The target is an 8-oxo-dGTP diphosphatase from an uncultured bacterium, a type of enzyme that breaks down oxidised nucleotides.

Target sequence: MMPVVVGIIRNPLGEILIAKRPEHKYKGGLWEFPGGKIEPSETPLDALKRELREELNIEVIKAESWLQCEYDYSDRFVLLHIWNVTQFSGNPEGVEGQPLCWVSQNNLKQFTFPEGNQVILDKLSRC

Starting binder, a 68-residue minibinder: MKLSKKPKFYLLEELRIDENGKEVVSYAFVFEKGGEIEYIYFDFTNEKDDKKKFRKIFKKLVKLLKKQ

Modelled complex:
Amino acid sequence: MMPVVVGIIRNPLGEILIAKRPEHKYKGGLWEFPGGKIEPSETPLDALKRELREELNIEVIKAESWLQCEYDYSDRFVLLHIWNVTQFSGNPEGVEGQPLCWVSQNNLKQFTFPEGNQVILDKLSRC
Amino acid sequence: MKLSKKPKFYLLEELRIDENGKEVVSYAFVFEKGGEIEYIYFDFTNEKDDKKKFRKIFKKLVKLLKKQ
Repeated sequence: MMPVVVGIIRNPLGEILIAKRPEHKYKGGLWEFPGGKIEPSETPLDALKRELREELNIEVIKAESWLQCEYDYSDRFVLLHIWNVTQFSGNPEGVEGQPLCWVSQNNLKQFTFPEGNQVILDKLSRC
Repeated sequence: MKLSKKPKFYLLEELRIDENGKEVVSYAFVFEKGGEIEYIYFDFTNEKDDKKKFRKIFKKLVKLLKKQ
């Protein structure tokens, strides 16, 4: 079981932040919701705050759990924790130089995401 | 040429707030193939081990389907 957390981050226009994976990482070059692996001593919220600070240089002020999604990925199960980030400080930037994009939920389908994100995309399209 | 997209299966837990302001957790098996998504929601009896039983069934089902 590999626990992962991602954040659904919205701006005042209601657009959702996505990031392009660095080419050197697994599934590099695809778009993703910002986040990462949860370390053994972390809660999902702790991991979310750490990952978003490290990747985007933002501080999460408020976030709420929304979905948990377990699926088979290669030879292991992934447990994906999906959180709504309702308040943050700072201006998001790709700390590793990765491209960022603010995207309306209606335009998310124009981007290529890794397999396993289809439930997130479907739930967002219904909002 | 044959383009094959194998179905994907998910166990979904969704947190929502009911009409009385109480937190409610919904569970579903999710079936996805070629961009089409179907949800099969379960009614739990509030037994703590029901979630574990469904998760165990989900993992066995995925394992069985991978042998096909």

The site comprises the target strand running from Trp66 to Asp72, which pairs with the binder's first strand, and the target helix bearing Glu115, Val119, Asp122 and Lys123. Every structure and binding effect described here is computed, not measured. All replacements are in the binder, and each variant is compared with the parent sequence, the best design up to that point.

## Tyr10Val

Q: Binder Tyr10 rests against target Cys69, Tyr71 and Val119. How does Tyr10Val affect binding?

A: Predicted binding is essentially unaltered, so the parent sequence stays. Valine keeps Cys69 and Tyr71 but loses Val119. The binder shifts, and its Leu3 reaches target Leu80 and Gly116, perhaps offsetting the lost contacts.

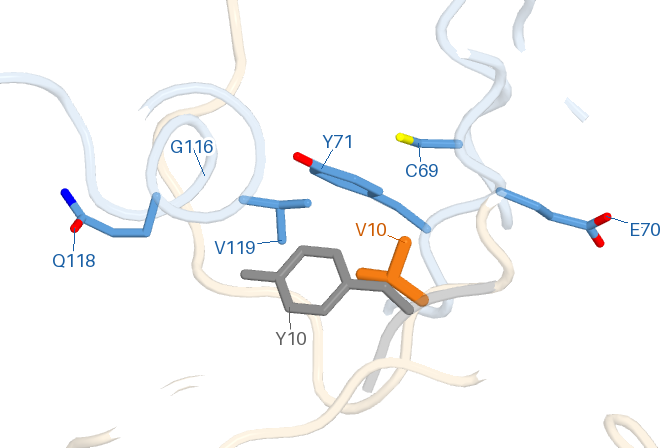
Tyr10Val near target Cys69, Tyr71 and Val119, with the old side chain gray, the new one orange and target residues blue. Throughout, dashed lines are the polar contacts of just the one model drawn; the text counts only contacts that most of the models share.

## Leu11Ile

Q: Binder Leu11 shares a backbone hydrogen bond with target Glu70. If Leu11Ile were made, would binding suffer?

A: Yes, predicted binding suffers badly, and the binder has no reliable placement. Isoleucine branches closer to the backbone and may fit less well, though it normally suits strands, so the cause is uncertain.

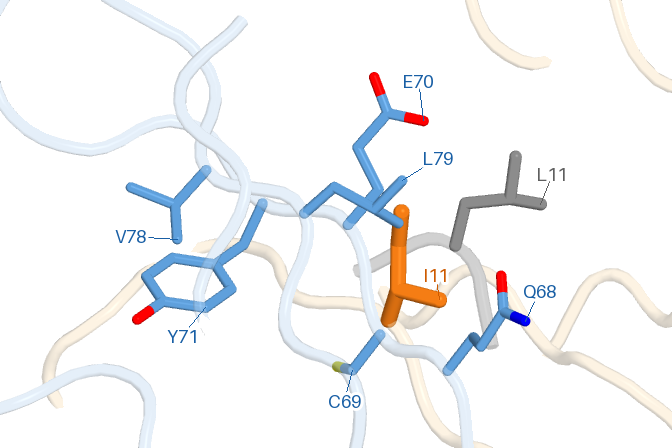
Leu11Ile overlaid on the parent's pose, near target Cys69, Glu70 and Tyr71.

## Leu11Ile/Glu32Arg

Q: Binder Leu11 pairs with target Glu70, and binder Glu32 touches target Gln118. Would Leu11Ile/Glu32Arg disrupt binding?

A: Yes, modelled binding weakens, though less than with Leu11Ile alone. Ile11 keeps the backbone bond and leans on Glu70, while Arg32 forms a salt bridge with target Glu115 that may partly compensate. Binder Leu12 and Phe58 lose contact with target Val119 and Glu70, respectively.

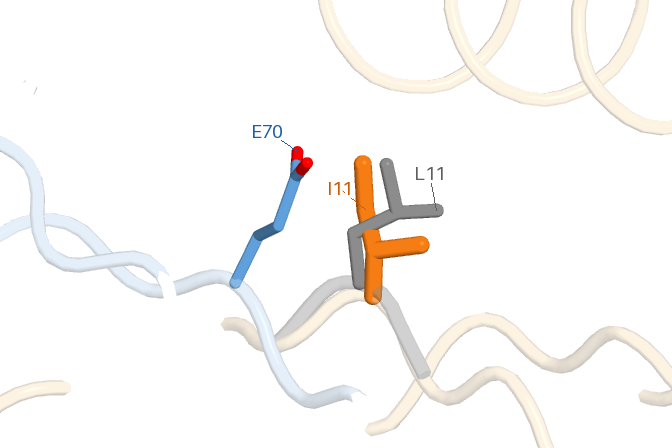
Leu11Ile beside target Glu70.

## Glu13Thr/Arg55Trp

Q: Binder Glu13 meets target Gln68 through packing and a backbone bond, and binder Arg55 forms a salt bridge with target Glu70. Would Glu13Thr/Arg55Trp hurt how the binder sticks?

A: Yes, it is predicted to hurt, and the binding arrangement becomes uncertain. Threonine is shorter and tryptophan is uncharged, but this pair alone cannot show which matters.

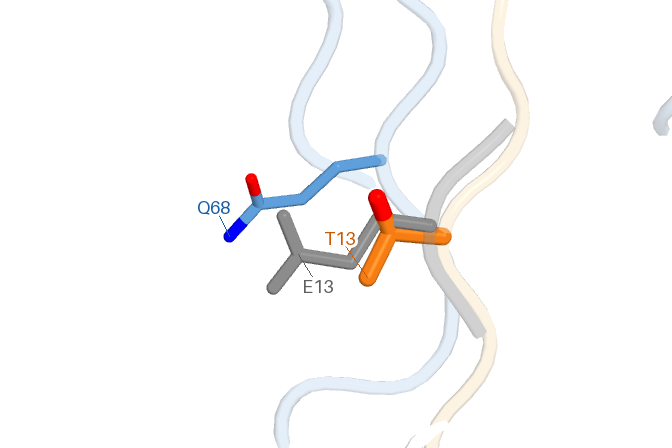
Glu13Thr beside target Gln68.

## Tyr10Lys

Q: Binder Tyr10 lies on target Cys69, Tyr71 and Val119. What is the effect of Tyr10Lys?

A: It is strongly unfavourable: predicted binding falls sharply, with no dependable pose. This largely nonpolar patch accepts valine, so the likely problem is burying a charge there.

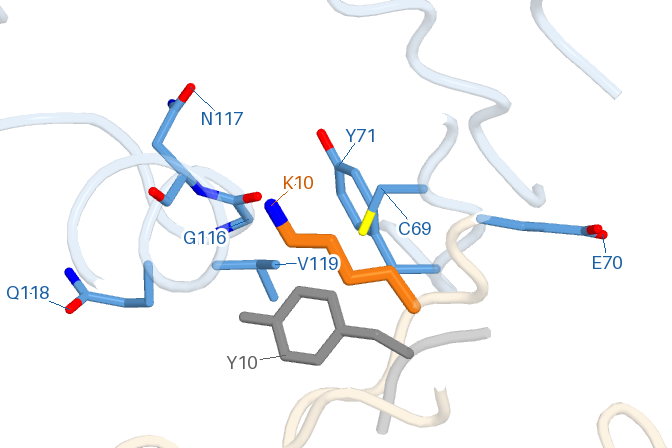
Tyr10Lys overlaid on the parent's pose, near target Cys69, Tyr71 and Val119.

## Glu32Tyr

Q: Binder Glu32 touches target Gln118. If Glu32Tyr were made, would binding suffer?

A: Yes, binding is expected to suffer. Tyrosine still touches Gln118, but binder Ile37 no longer does. The bulky ring may displace an existing contact without adding one.

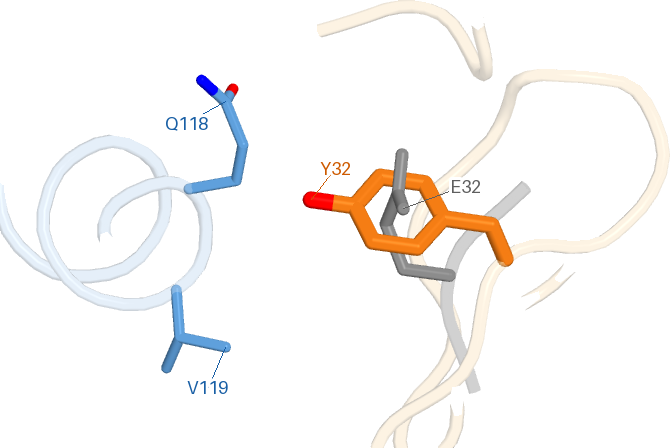
Glu32Tyr near target Gln118 and Val119.

## Lys8Arg/Glu13Arg

Q: Binder Lys8 touches target Glu115, and binder Glu13 pairs with target Gln68. Would Lys8Arg/Glu13Arg disrupt binding?

A: No, predicted binding looks undisturbed, and the parent sequence stays. Arg8 adds a salt bridge to Glu115 and a hydrogen bond to the backbone of target Asp72, while Arg13 keeps both Gln68 contacts. Lost packing, of binder Tyr10 on target Cys69 and binder Ile37 on target Gln118, may cancel the gains.

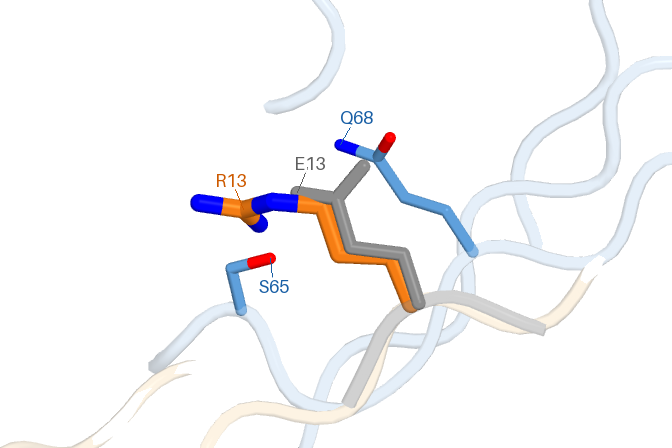
Glu13Arg near target Ser65 and Gln68.

## Ser4Lys

Q: Binder Ser4 lies in a loop with no lasting target contact. Would Ser4Lys hurt binding?

A: No, the model shows no real effect, and serine stays. Lysine finds no steady partner either, probably remaining in solvent.

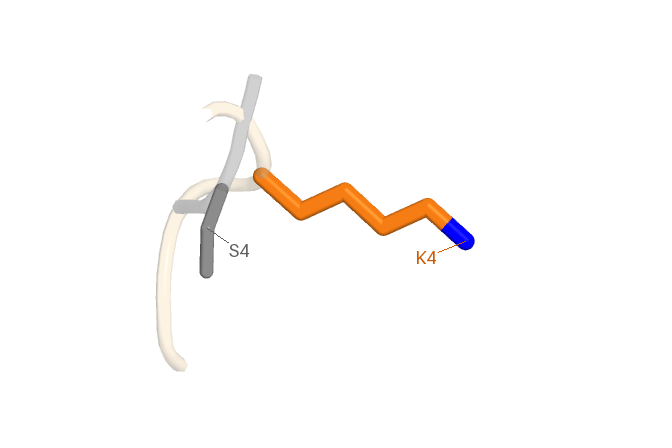
Ser4Lys, with no target residue close enough to draw.

## Glu13Ser/Val30Thr

Q: Binder Glu13 lies against target Gln68, and binder Val30 only grazes target Val119. How does Glu13Ser/Val30Thr affect binding?

A: Predicted binding suffers severely, and no convincing complex emerges. Serine may be too short to cover Gln68, and threonine brings a hydroxyl to a nonpolar spot. Either could be responsible.

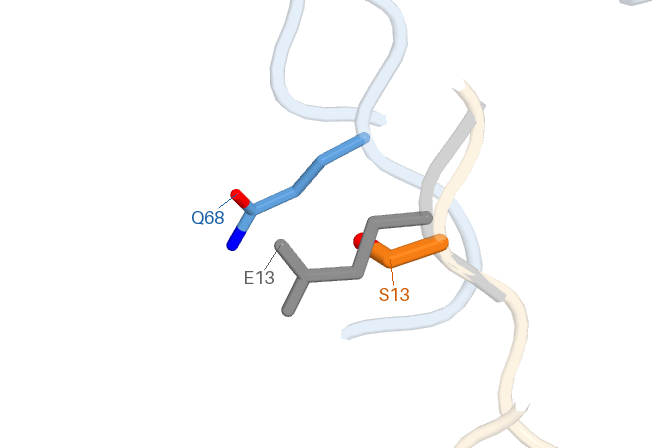
Glu13Ser beside target Gln68.

## Glu13Asn

Q: Binder Glu13 both packs against target Gln68 and bonds to its backbone. If Glu13Asn were made, would binding suffer?

A: Yes, computed binding weakens. The backbone bond survives but the packing goes, and binder Leu11 takes over from Arg55 in packing against target Glu70. Since arginine also reaches Gln68, length seems more important than charge at position 13.

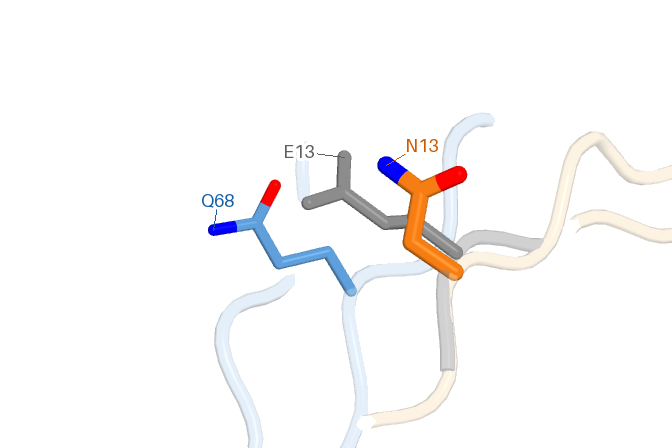
Glu13Asn beside target Gln68.

## Arg55Trp

Q: Binder Arg55 reaches from the helix to form a salt bridge with target Glu70. Would Arg55Trp disrupt binding?

A: Yes, predicted binding is weaker and the pose is doubtful. Tryptophan cannot balance the glutamate's charge, which could also account for the result with Glu13Thr/Arg55Trp.

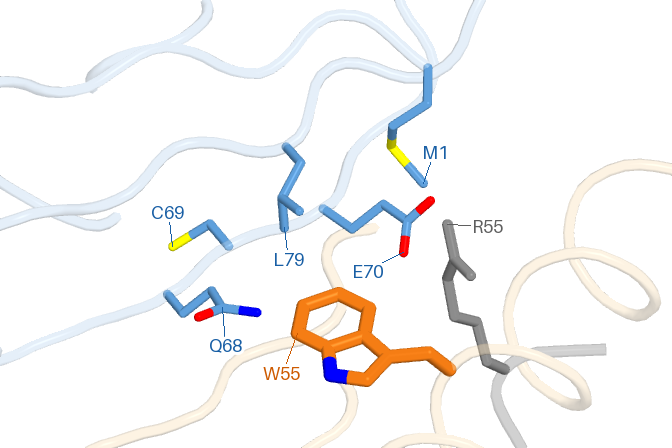
Arg55Trp near target Gln68, Cys69 and Glu70.

## Phe58Leu

Q: Binder Phe58, also on the helix, presses against target Glu70 and Phe77. Would Phe58Leu hurt binding?

A: Yes, it is predicted to hurt greatly, leaving no trustworthy pose. Leucine is still nonpolar, so the ring's size and flat shape probably matter, whether for the interface or the binder's own fold.

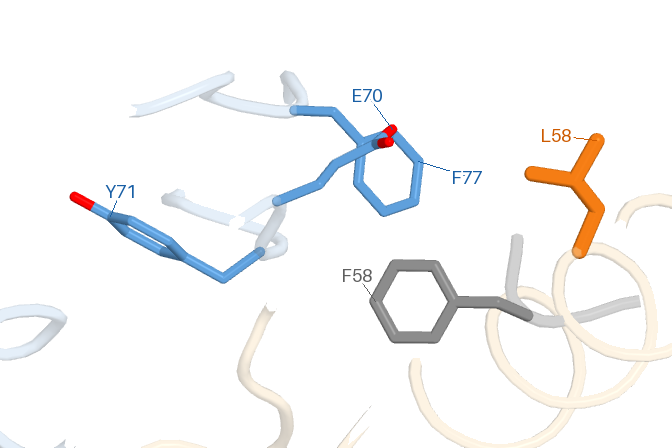
Phe58Leu overlaid on the parent's pose, near target Glu70, Tyr71 and Phe77.

## Glu13Lys/Phe54Ala

Q: Binder Glu13 pairs with target Gln68, while binder Phe54 has no steady target contact. What is the effect of Glu13Lys/Phe54Ala?

A: It is favourable: predicted binding improves, and this variant becomes the parent sequence. Lysine is long enough to keep both Gln68 contacts, and Ala54 stays clear of the target. Binder Leu11 gains packing on target Glu70 as Arg55 and Phe58 lose theirs, and binder Lys59 leaves target Phe77. These shifts do not explain the gain, and neither replacement can be credited alone.

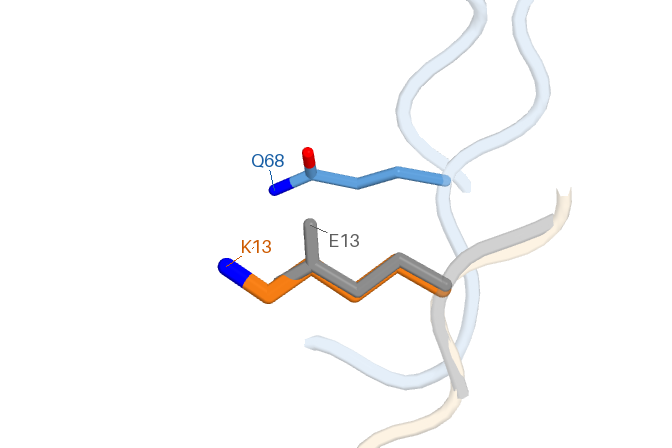
Glu13Lys beside target Gln68.

## Tyr10Arg

Q: Binder Tyr10 now touches target Tyr71 and Val119. If Tyr10Arg were made, would binding suffer?

A: Yes, modelled binding suffers heavily, and the binder finds no clear position. As with lysine, a charged side chain appears ill suited to this nonpolar patch.

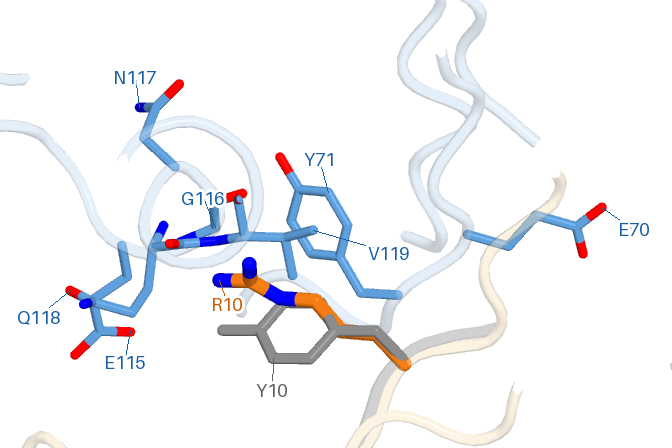
Tyr10Arg overlaid on the parent's pose, near target Tyr71, Gly116 and Val119.

## Tyr10Val with Lys13 and Ala54

Q: In this parent sequence, binder Tyr10 rests on target Tyr71 and Val119. Would Tyr10Val disrupt binding?

A: No, it enhances predicted binding and is carried forward. Valine touches target Cys69 and Tyr71, and the binder shifts. Its Leu3 packs against target Leu80 and Gly116 and bonds to the Gly116 backbone, while its Lys8 leaves target Glu115. The smaller side chain may let the binder's N-terminal loop settle in. The same replacement was neutral earlier, so its value seems to depend on the surrounding sequence.

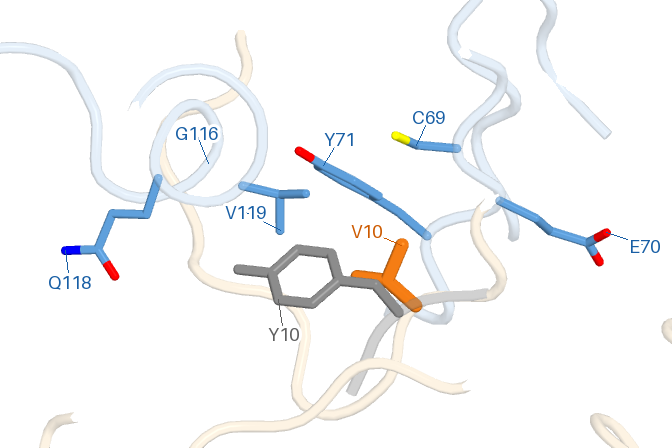
Tyr10Val near target Cys69, Tyr71 and Gly116.

## Lys66Arg

Q: Binder Lys66 forms a salt bridge with target Asp72. Would Lys66Arg hurt binding?

A: No, little change is expected, and lysine stays. Arginine keeps the bridge and adds packing and a hydrogen bond with target Ser74. Either positive side chain seems adequate here.

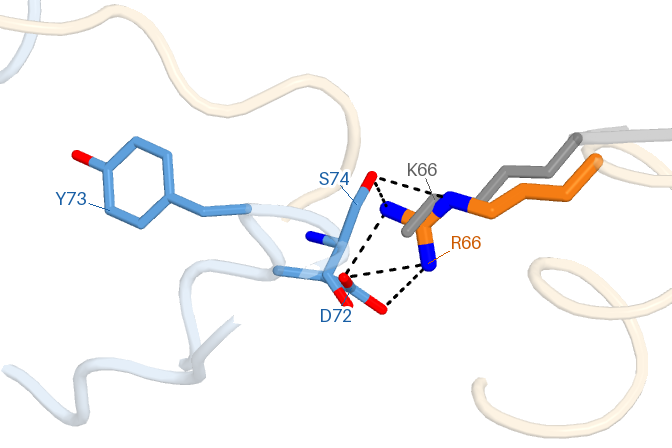
Lys66Arg near target Asp72 and Ser74.

## Leu12Ile/Phe58Gln

Q: Binder Leu12 now touches target Leu67 and Lys123, and binder Phe58 touches target Glu70 and Asp72. How does Leu12Ile/Phe58Gln affect binding?

A: It is very unfavourable: predicted binding drops steeply. Ile12 trades Leu67 for target Cys69 and Val119, Gln58 makes no lasting contact, and binder Leu15 loses its backbone bond to target Trp66. New links, including binder Lys51 to target Glu70, apparently fail to compensate. Phe58Leu makes the missing ring a suspect, but isoleucine may contribute.

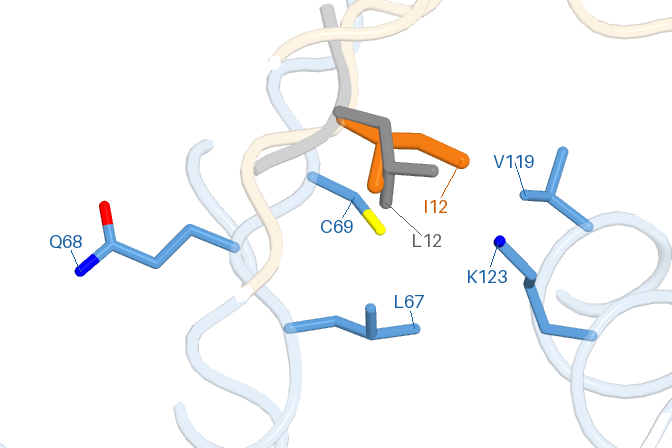
Leu12Ile near target Leu67, Cys69, Val119 and Lys123.

## Leu3Phe/Leu12Met

Q: Binder Leu3 contacts target Leu80 and Gly116, and binder Leu12 contacts target Leu67 and Lys123. If Leu3Phe/Leu12Met were made, would binding suffer?

A: No, predicted binding improves, and both replacements are kept. Phe3 nestles among target Val4, Val6, Tyr71 and Leu80, with a backbone hydrogen bond to target Tyr73. Met12 keeps leucine's partners and adds target Cys69. Binder Ser4 now bonds to target Arg21 and the backbones of Glu115 and Gly116, though binder Tyr41 loses its bond to target Lys123. Fuller nonpolar packing probably helps, but each replacement's share is unknown.

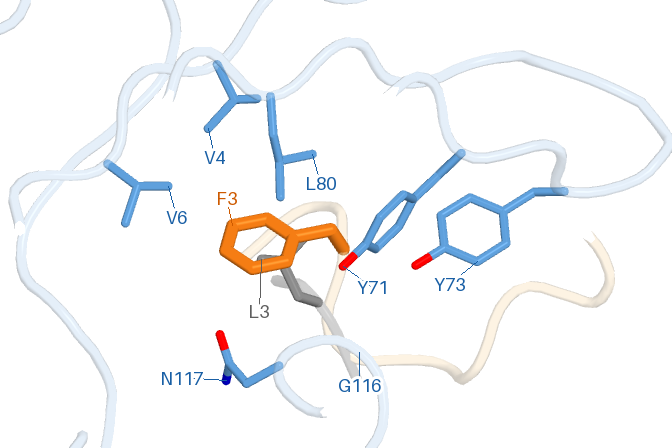
Leu3Phe among target Val4, Val6, Tyr71, Tyr73 and Leu80.

## What the target wants

The best design carries Leu3Phe/Tyr10Val/Leu12Met/Glu13Lys/Phe54Ala. It is predicted to bind far better than the starting binder, with a confidently modelled interface.

Final sequence: MKFSKKPKFVLMKELRIDENGKEVVSYAFVFEKGGEIEYIYFDFTNEKDDKKKARKIFKKLVKLLKKQ

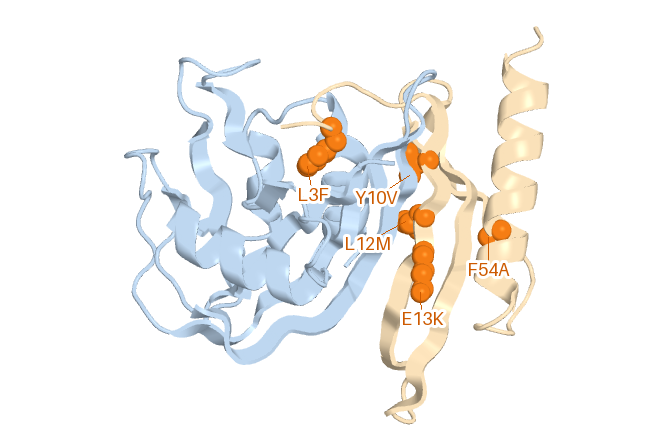
The final complex, with the target pale blue, the binder pale orange and side chains that differ from the start as orange spheres.

The predictions favour a binder strand whose residues 9, 11, 13 and 15 bond to the backbones of target Asp72, Glu70, Gln68 and Trp66. Along that strand they favour a small nonpolar residue at 10, leucine at 11 and a long side chain at 13. The best design also places an aromatic ring at 3 in the target's nonpolar pocket and a flexible methionine at 12, a pair tested only together.

On the binder's helix, the models favour phenylalanine at 58 and positive charges at 55 and 66, facing target Glu70 and Asp72. Binder Glu14, Ile37 and Tyr39, never varied, hold the target helix at Gln118, Asp122 and Lys123. The predictions argue against a positive charge at 10, isoleucine at 11, short side chains at 13, tyrosine at 32, tryptophan at 55 and loss of the ring at 58.